Side-chain edits in a minibinder against a DUF86 protein

The target is a DUF86 domain-containing protein from Sedimentisphaera salicampi, or possibly one domain of it. Its binding site is largely helical, with a nonpolar patch bordered by polar and charged side chains. All structures and binding changes described here are computed, not measured.

Target sequence: MKPIQPDDVSRSKAAVLQRCLKRIKEEYKADPSFESFTHLDAMTLNLERACQAAIDLANHTVSKSKLGVPNSSAEAFKLLADSGIIDKPMAQELAAMSGFRNIAVHQYQRIQNEVLKAIVENKLEIFENLCRKLGIDIYSPE

Starting binder, 81 residues: MSLLERIERVLEEVRRLRASRPFSAEEVRALRRRLHRELDEVEERAPGSQELKDAQVVFFVGVVMLEVMEKEARRRERRAQ

The two are predicted to dock like this:
Amino acid sequence: MKPIQPDDVSRSKAAVLQRCLKRIKEEYKADPSFESFTHLDAMTLNLERACQAAIDLANHTVSKSKLGVPNSSAEAFKLLADSGIIDKPMAQELAAMSGFRNIAVHQYQRIQNEVLKAIVENKLEIFENLCRKLGIDIYSPE
Amino acid sequence: MSLLERIERVLEEVRRLRASRPFSAEEVRALRRRLHRELDEVEERAPGSQELKDAQVVFFVGVVMLEVMEKEARRRERRAQ
Repeated sequence: MKPIQPDDVSRSKAAVLQRCLKRIKEEYKADPSFESFTHLDAMTLNLERACQAAIDLANHTVSKSKLGVPNSSAEAFKLLADSGIIDKPMAQELAAMSGFRNIAVHQYQRIQNEVLKAIVENKLEIFENLCRKLGIDIYSPE
Repeated sequence: MSLLERIERVLEEVRRLRASRPFSAEEVRALRRRLHRELDEVEERAPGSQELKDAQVVFFVGVVMLEVMEKEARRRERRAQ
């Protein structure tokens, strides 16, 4: 497998990701107990934007490297894994996280907040790792 | 039992383990392996389906819960030594 060479489009998508992660961490520091509706909304919005930027980055990489044609927005991660660029567990988690808004949010608000909190505290590194596998280092302060 | 019901059963076992503290890091890792195996099965047998999309949601909730549980178990085991 040849190393992935990022281009300006990839770097632009990674920059969006970096800004989203920075904002999520700033909002988390301001409200680590998830008690403020305003901070919670900002974290949620930026997580959704981070997921979209990751999808866009993956789709761009798949198209540029001719790795296949994804049938859904999240299928790009599977194509990256099939090609050996990321591992299968990573692709499974990225695909699942990108669909997290399908979790039964209307009936289980407390469960949704527990999942969001766990993502913010434990899973944001996956975005940095994705970028690194695609040849781009981004920084997200703790 | 459907493929979705199988992975939902693993999530129920995750919830049960969390409720029955203390639990070991190895018990958590074993459930993580089962969760991945069940998702692999859904991906193989029902690609591109709504069942797969639903299974991915169940899978992700389980992975997130198990990540938190593993960190807790590792901290407790280090302190017990």

Initially, binder helix 3 lies across target Ala96, Met97, Ile103, Ala118 and Ile119, while helix 2 meets target Lys88, Gln92 and Glu93. Each mutant is made from and compared with the incumbent, the best design so far.

1. Arg18 to Ala (helix 1) with Val64 to Gly (helix 3) lowers predicted affinity sharply. Arg18 only grazes target Glu114, whereas Val64 rests against target Ala118 and Ile119. The mutant has no reliable bound structure, plausibly because glycine removes that packing and loosens the helix.

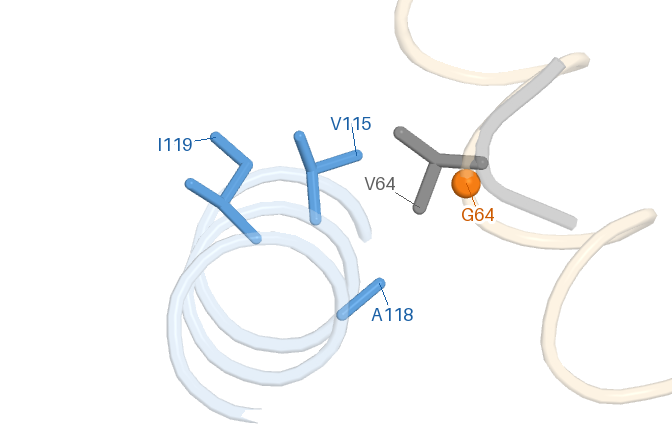
Val64 to Gly near target Val115, Ala118 and Ile119, with the old side chain gray, the new orange and target residues blue. Only one of the repeated predictions is pictured each time, with dashes for its possible hydrogen bonds; the text goes by what most predictions agree on, which may be fewer bonds.

2. With Gln56 to Arg and Lys71 to Ile, both in helix 3, computed binding goes down. Gln56 lies against target Ala96, and Lys71 hydrogen-bonds to target Asn122. Arginine adds length and charge, and isoleucine cannot form that bond, but the mutant's uncertain placement leaves the cause open.

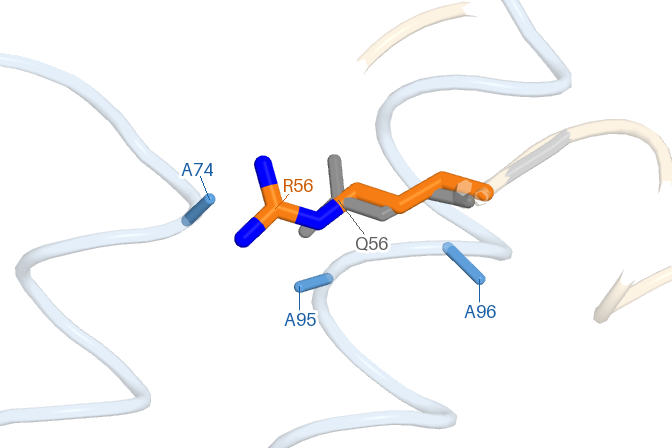
Gln56 to Arg beside target Ala74, Ala95 and Ala96.

3. Glu43 to Gln (helix 2) plus Gln56 to Ser is predicted to weaken binding greatly. Glutamine removes the charge from Glu43's hydrogen bond to target Gln92, and serine may be too short to cover target Ala96. No dependable complex emerges to test either idea.

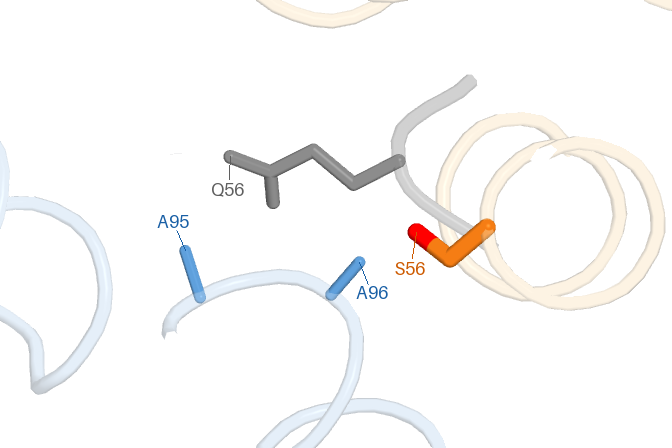
Gln56 to Ser beside target Ala95 and Ala96.

4. Pairing Glu43 to Phe with Val64 to Met is predicted to be very harmful. Phenylalanine cannot keep the hydrogen bond to target Gln92, and methionine may fit less neatly than compact valine against target Ala118 and Ile119. The binding geometry is unresolved.

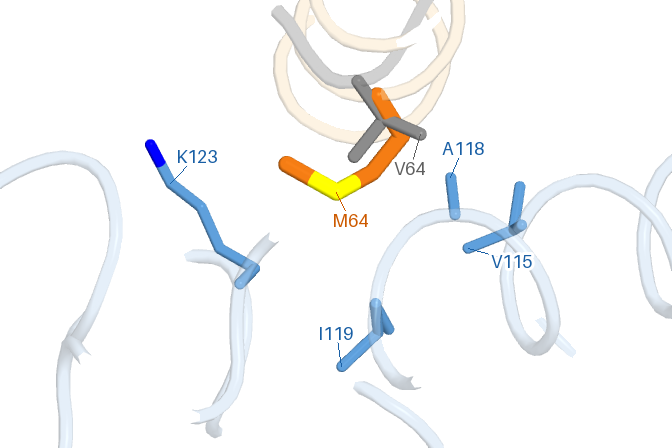
Val64 to Met among target Val115, Ala118, Ile119 and Lys123.

5. For Glu43 to Gln with Val63 to His (helix 3), predicted affinity is much lower. Val63 sits against target Glu93, where a larger, polar ring may be awkward. The mutant cannot be placed reliably, and since it shares Gln43 with mutant 3, the lost charge near target Gln92 is also suspect.

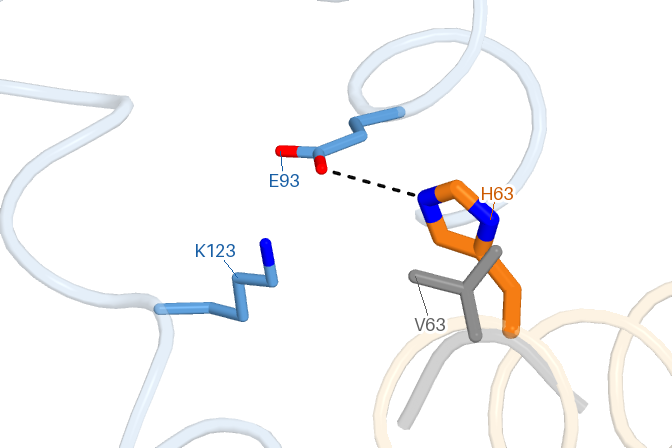
Val63 to His near target Glu93 and Lys123.

6. Computed binding falls steeply with Val57 to Ile and Phe60 to Trp, both in helix 3. Val57 touches target Ile103, and Phe60 nestles among target Ala96, Met97 and Ile119. Both replacements are nonpolar but larger, so crowding could explain why no convincing complex forms.

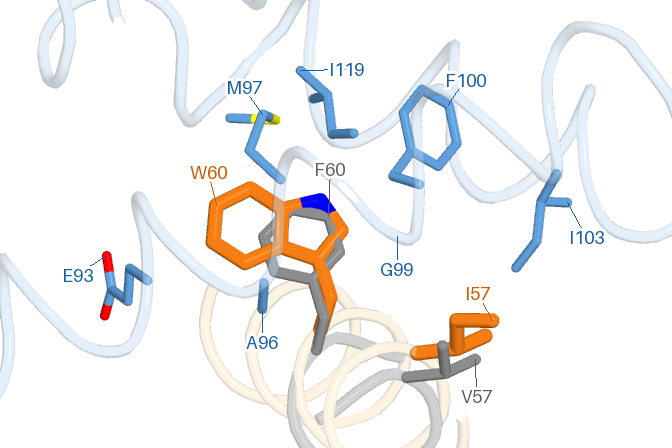
Phe60 to Trp and Val57 to Ile, with target residues including Ala96, Met97, Phe100, Ile103 and Ile119.

7. Glu67 to Gln with Lys71 to Leu, both late in helix 3, is predicted to weaken binding. Glu67 lies against target Asn122 and Lys123, and Lys71 hydrogen-bonds to that asparagine. Two charges disappear together, and without a trustworthy structure their effects cannot be separated.

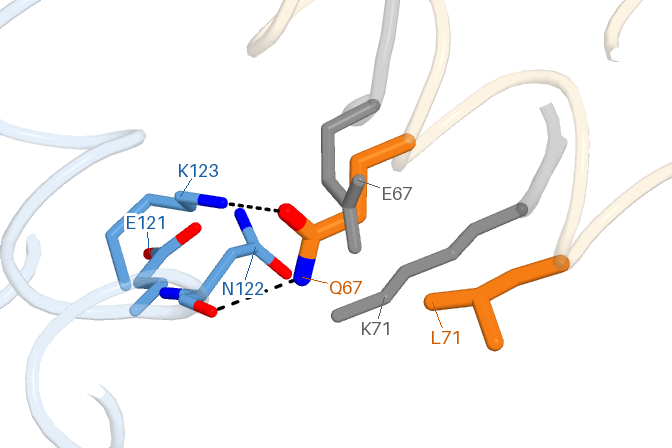
Glu67 to Gln and Lys71 to Leu beside target Glu121, Asn122 and Lys123.

8. Asp40 to Leu (helix 2) and Phe60 to Ser together bring a large drop in predicted affinity. Leucine can reproduce neither Asp40's salt bridge to target Lys88 nor its hydrogen bond to target Gln92. Serine would leave the nonpolar patch underfilled. Either loss could explain the mutant's uncertain placement.

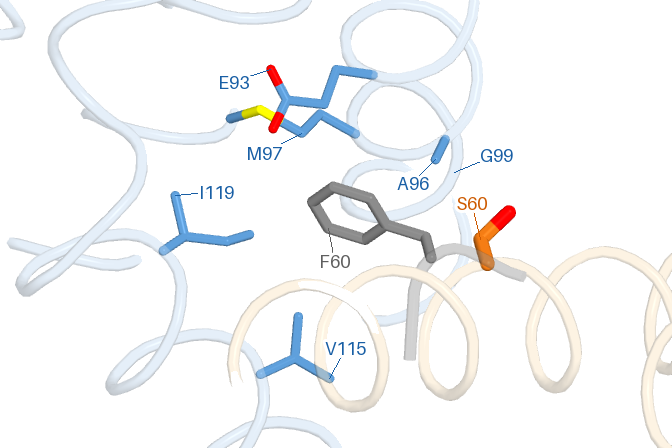
Phe60 to Ser, with target residues including Ala96, Met97 and Ile119.

9. With Val61 to Ile (helix 3) and Glu67 to Asn, computed binding goes far down. Val61 only brushes target Val115, and the shorter asparagine may fail to reach target Asn122 and Lys123. No reliable structure confirms this.

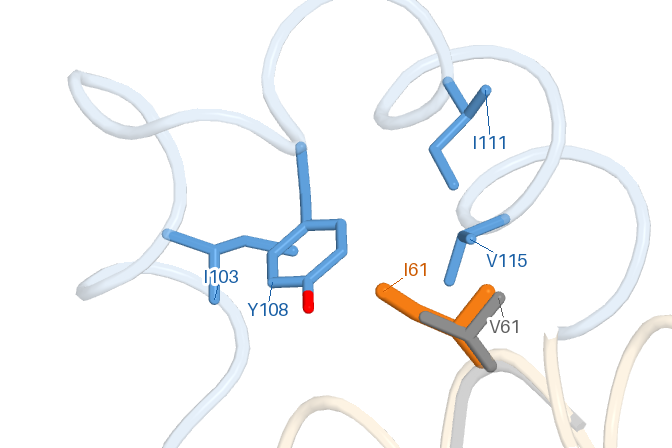
Val61 to Ile near target Ile103, Tyr108, Ile111 and Val115.

10. Phe60 to Arg with Lys71 to Ala is predicted to be severely harmful, and the bound arrangement is undetermined. Arginine would bring charge into the nonpolar patch at target Ala96, Met97 and Ile119, probably at a cost, while alanine forfeits the hydrogen bond to target Asn122. The starting design remains the incumbent.

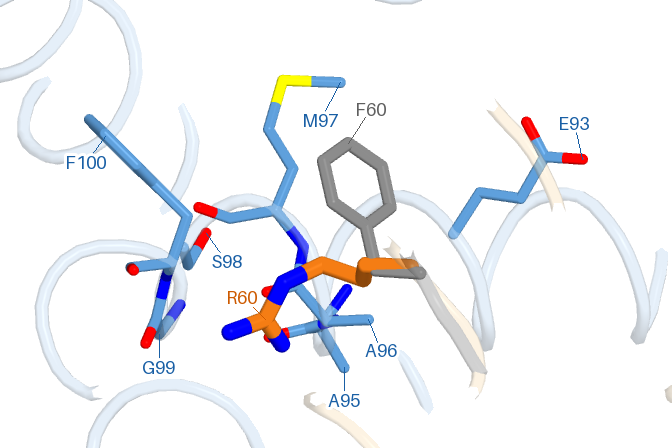
Phe60 to Arg, overlaid on the earlier design's pose, with target residues including Glu93, Ala96, Met97 and Phe100.

11. Leu3 to Ile and Leu4 to Ala, early in helix 1, are together predicted to be helpful. Neither position touches the target consistently, before or after. The only new feature, binder Glu67 approaching the like-charged target Glu93, should be unfavorable, so the contacts do not explain the gain. Both edits are carried forward.

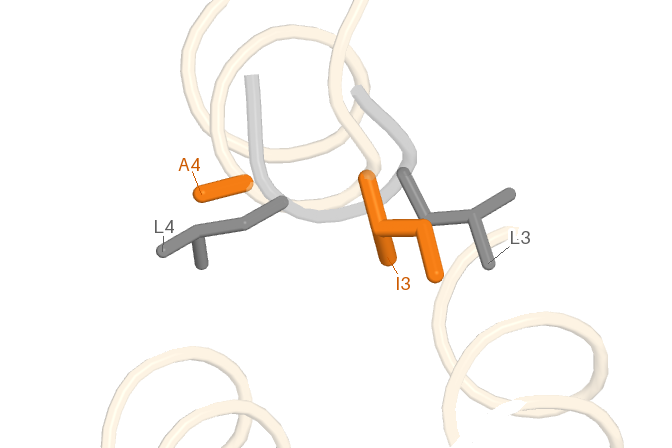
Leu3 to Ile and Leu4 to Ala, with no target residue near enough to draw.

12. Predicted affinity is much higher with Arg32 to Ile and Glu41 to Ala, both in helix 2. Arg32, initially salt-bridged to target Glu93, only grazes it in the incumbent; Ile32 makes no lasting target contact, nor does either residue at 41. The binder shifts, however: its Arg15 forms a salt bridge with target Glu114, His36 hydrogen-bonds to target Glu93, and Val57 meets target Phe100. Binder Glu43 loses its bond to target Gln92, and Val63 leaves target Glu93. The benefit probably comes from this reseating, and the mutant becomes the incumbent.

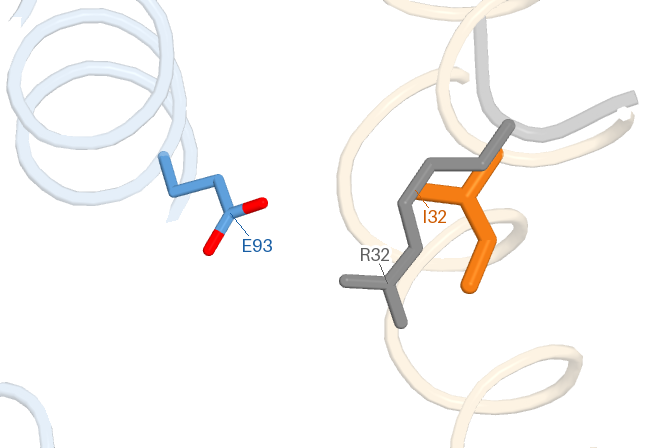
Arg32 to Ile near target Glu93.

13. Ala4 to Arg with Lys71 to Leu is predicted to strengthen binding. Unlike alanine, the long arginine reaches target Tyr108, in a loop, and lies against it. Leu71 trades the hydrogen bond to target Asn122 for packing. Leu71 also appears in mutant 7, with another partner and background, so its own contribution is unclear. Both edits are kept.

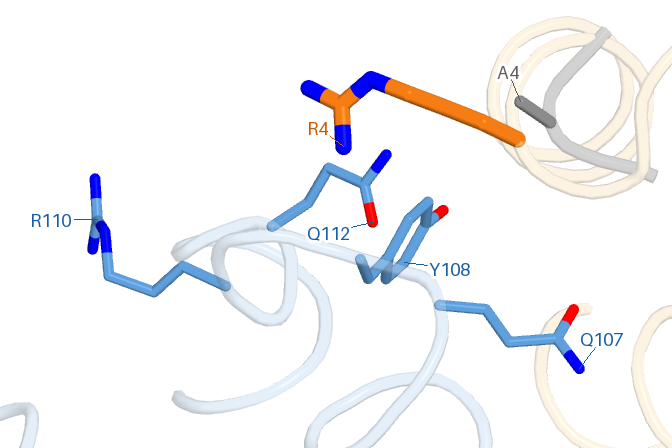
Ala4 to Arg beside target Gln107, Tyr108, Arg110 and Gln112.

14. Computed binding drops heavily with Leu11 to Ile (helix 1) and Glu43 to Asp. Position 11 touches target Val115 either way. Glu43, bonded to target Gln92 again in the incumbent, gives way to a shorter acid that pairs with target Lys88. Binder His36 loses its contact with target Pro89 and its hydrogen bonds to Gln92 and Glu93. These losses apparently outweigh the salt bridge and new packing of binder Val57 on target Gly99 and Phe60 on target Glu93.

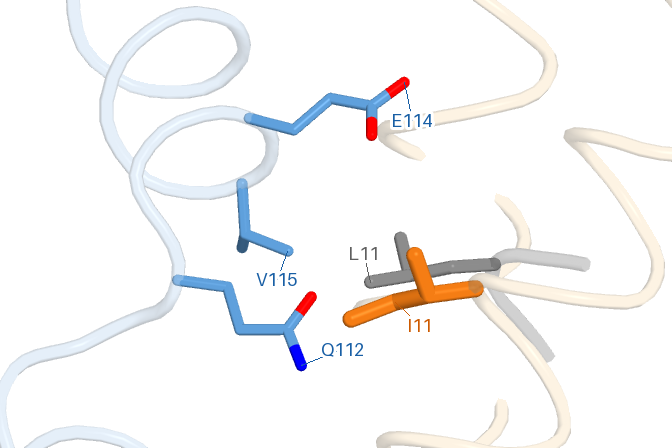
Leu11 to Ile near target Gln112, Glu114 and Val115.

15. Phe60 to Leu with Glu67 to Lys leaves predicted affinity essentially unchanged. Leucine retains target Ala96 and Met97 but loses Phe100 and Ile119. Lys67 still lies against target Lys123, giving up the salt bridge to it but also the repulsion from target Glu93. Losses and relief may cancel, and the incumbent stays.

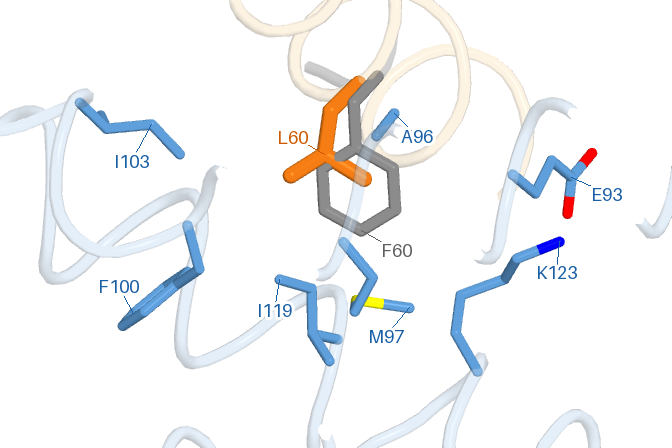
Phe60 to Leu, with target residues including Ala96, Met97, Phe100 and Ile119.

16. Arg15 to Ala (helix 1) with Phe60 to Tyr is predicted to weaken binding substantially. Alanine abandons the salt bridge to target Glu114. Tyrosine keeps target Ala96, Met97 and Ile119 but exchanges Phe100 for Glu93, perhaps because its hydroxyl prefers polar surroundings. Binder Val57 gains target Gly99, yet Arg4 leaves target Tyr108 and His36 loses target Pro89 and Gln92, suggesting a wider disturbance.

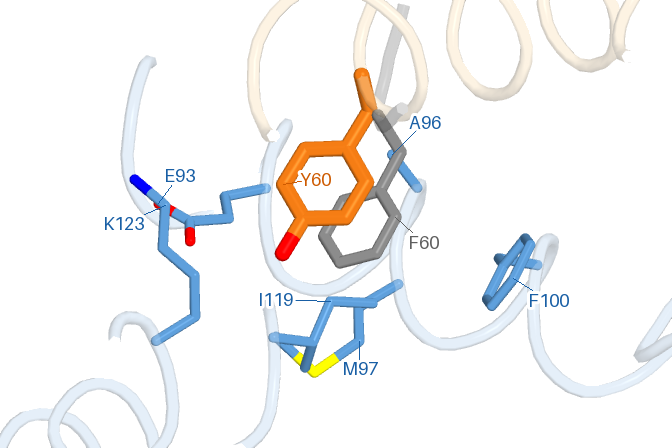
Arg15's partner edit, Phe60 to Tyr, among target Glu93, Ala96, Met97, Phe100, Ile119 and Lys123.

The best design is mutant 13, whose interface is confidently modelled and whose predicted affinity is far above the starting binder's. It carries Leu3 to Ile, Leu4 to Arg, Arg32 to Ile, Glu41 to Ala and Lys71 to Leu.

Final sequence: MSIRERIERVLEEVRRLRASRPFSAEEVRALIRRLHRELDAVEERAPGSQELKDAQVVFFVGVVMLEVMELEARRRERRAQ

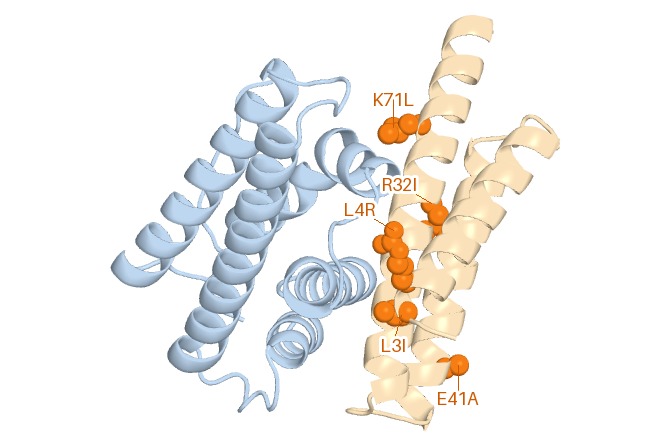
The final complex, with the target pale blue, the binder pale orange and side chains that differ from the start as orange spheres.

Because every mutant combines two edits, the preferences at single positions are inferences. The predictions favor a nonpolar face on binder helix 3. Phe60 covers target Ala96, Met97, Phe100 and Ile119, flanked by compact Val57 and Val64. Leucine appears tolerable at 60, at least alongside Lys67, whereas bulkier, polar or charged replacements occur only in mutants with much lower predicted affinity.

Around this core, the predictions favor polar side chains of the right reach: binder His36, Asp40 and Glu43 facing target Lys88, Gln92 and Glu93, and binder Arg15 facing target Glu114. At the edges, they accommodate Arg4 against target Tyr108 and Leu71 against target Asn122. They discourage replacing Glu43 or Gln56, resizing Val64, or disturbing the hydrogen bonds of His36. The computed gains all come from editing peripheral positions while leaving the central side chains intact.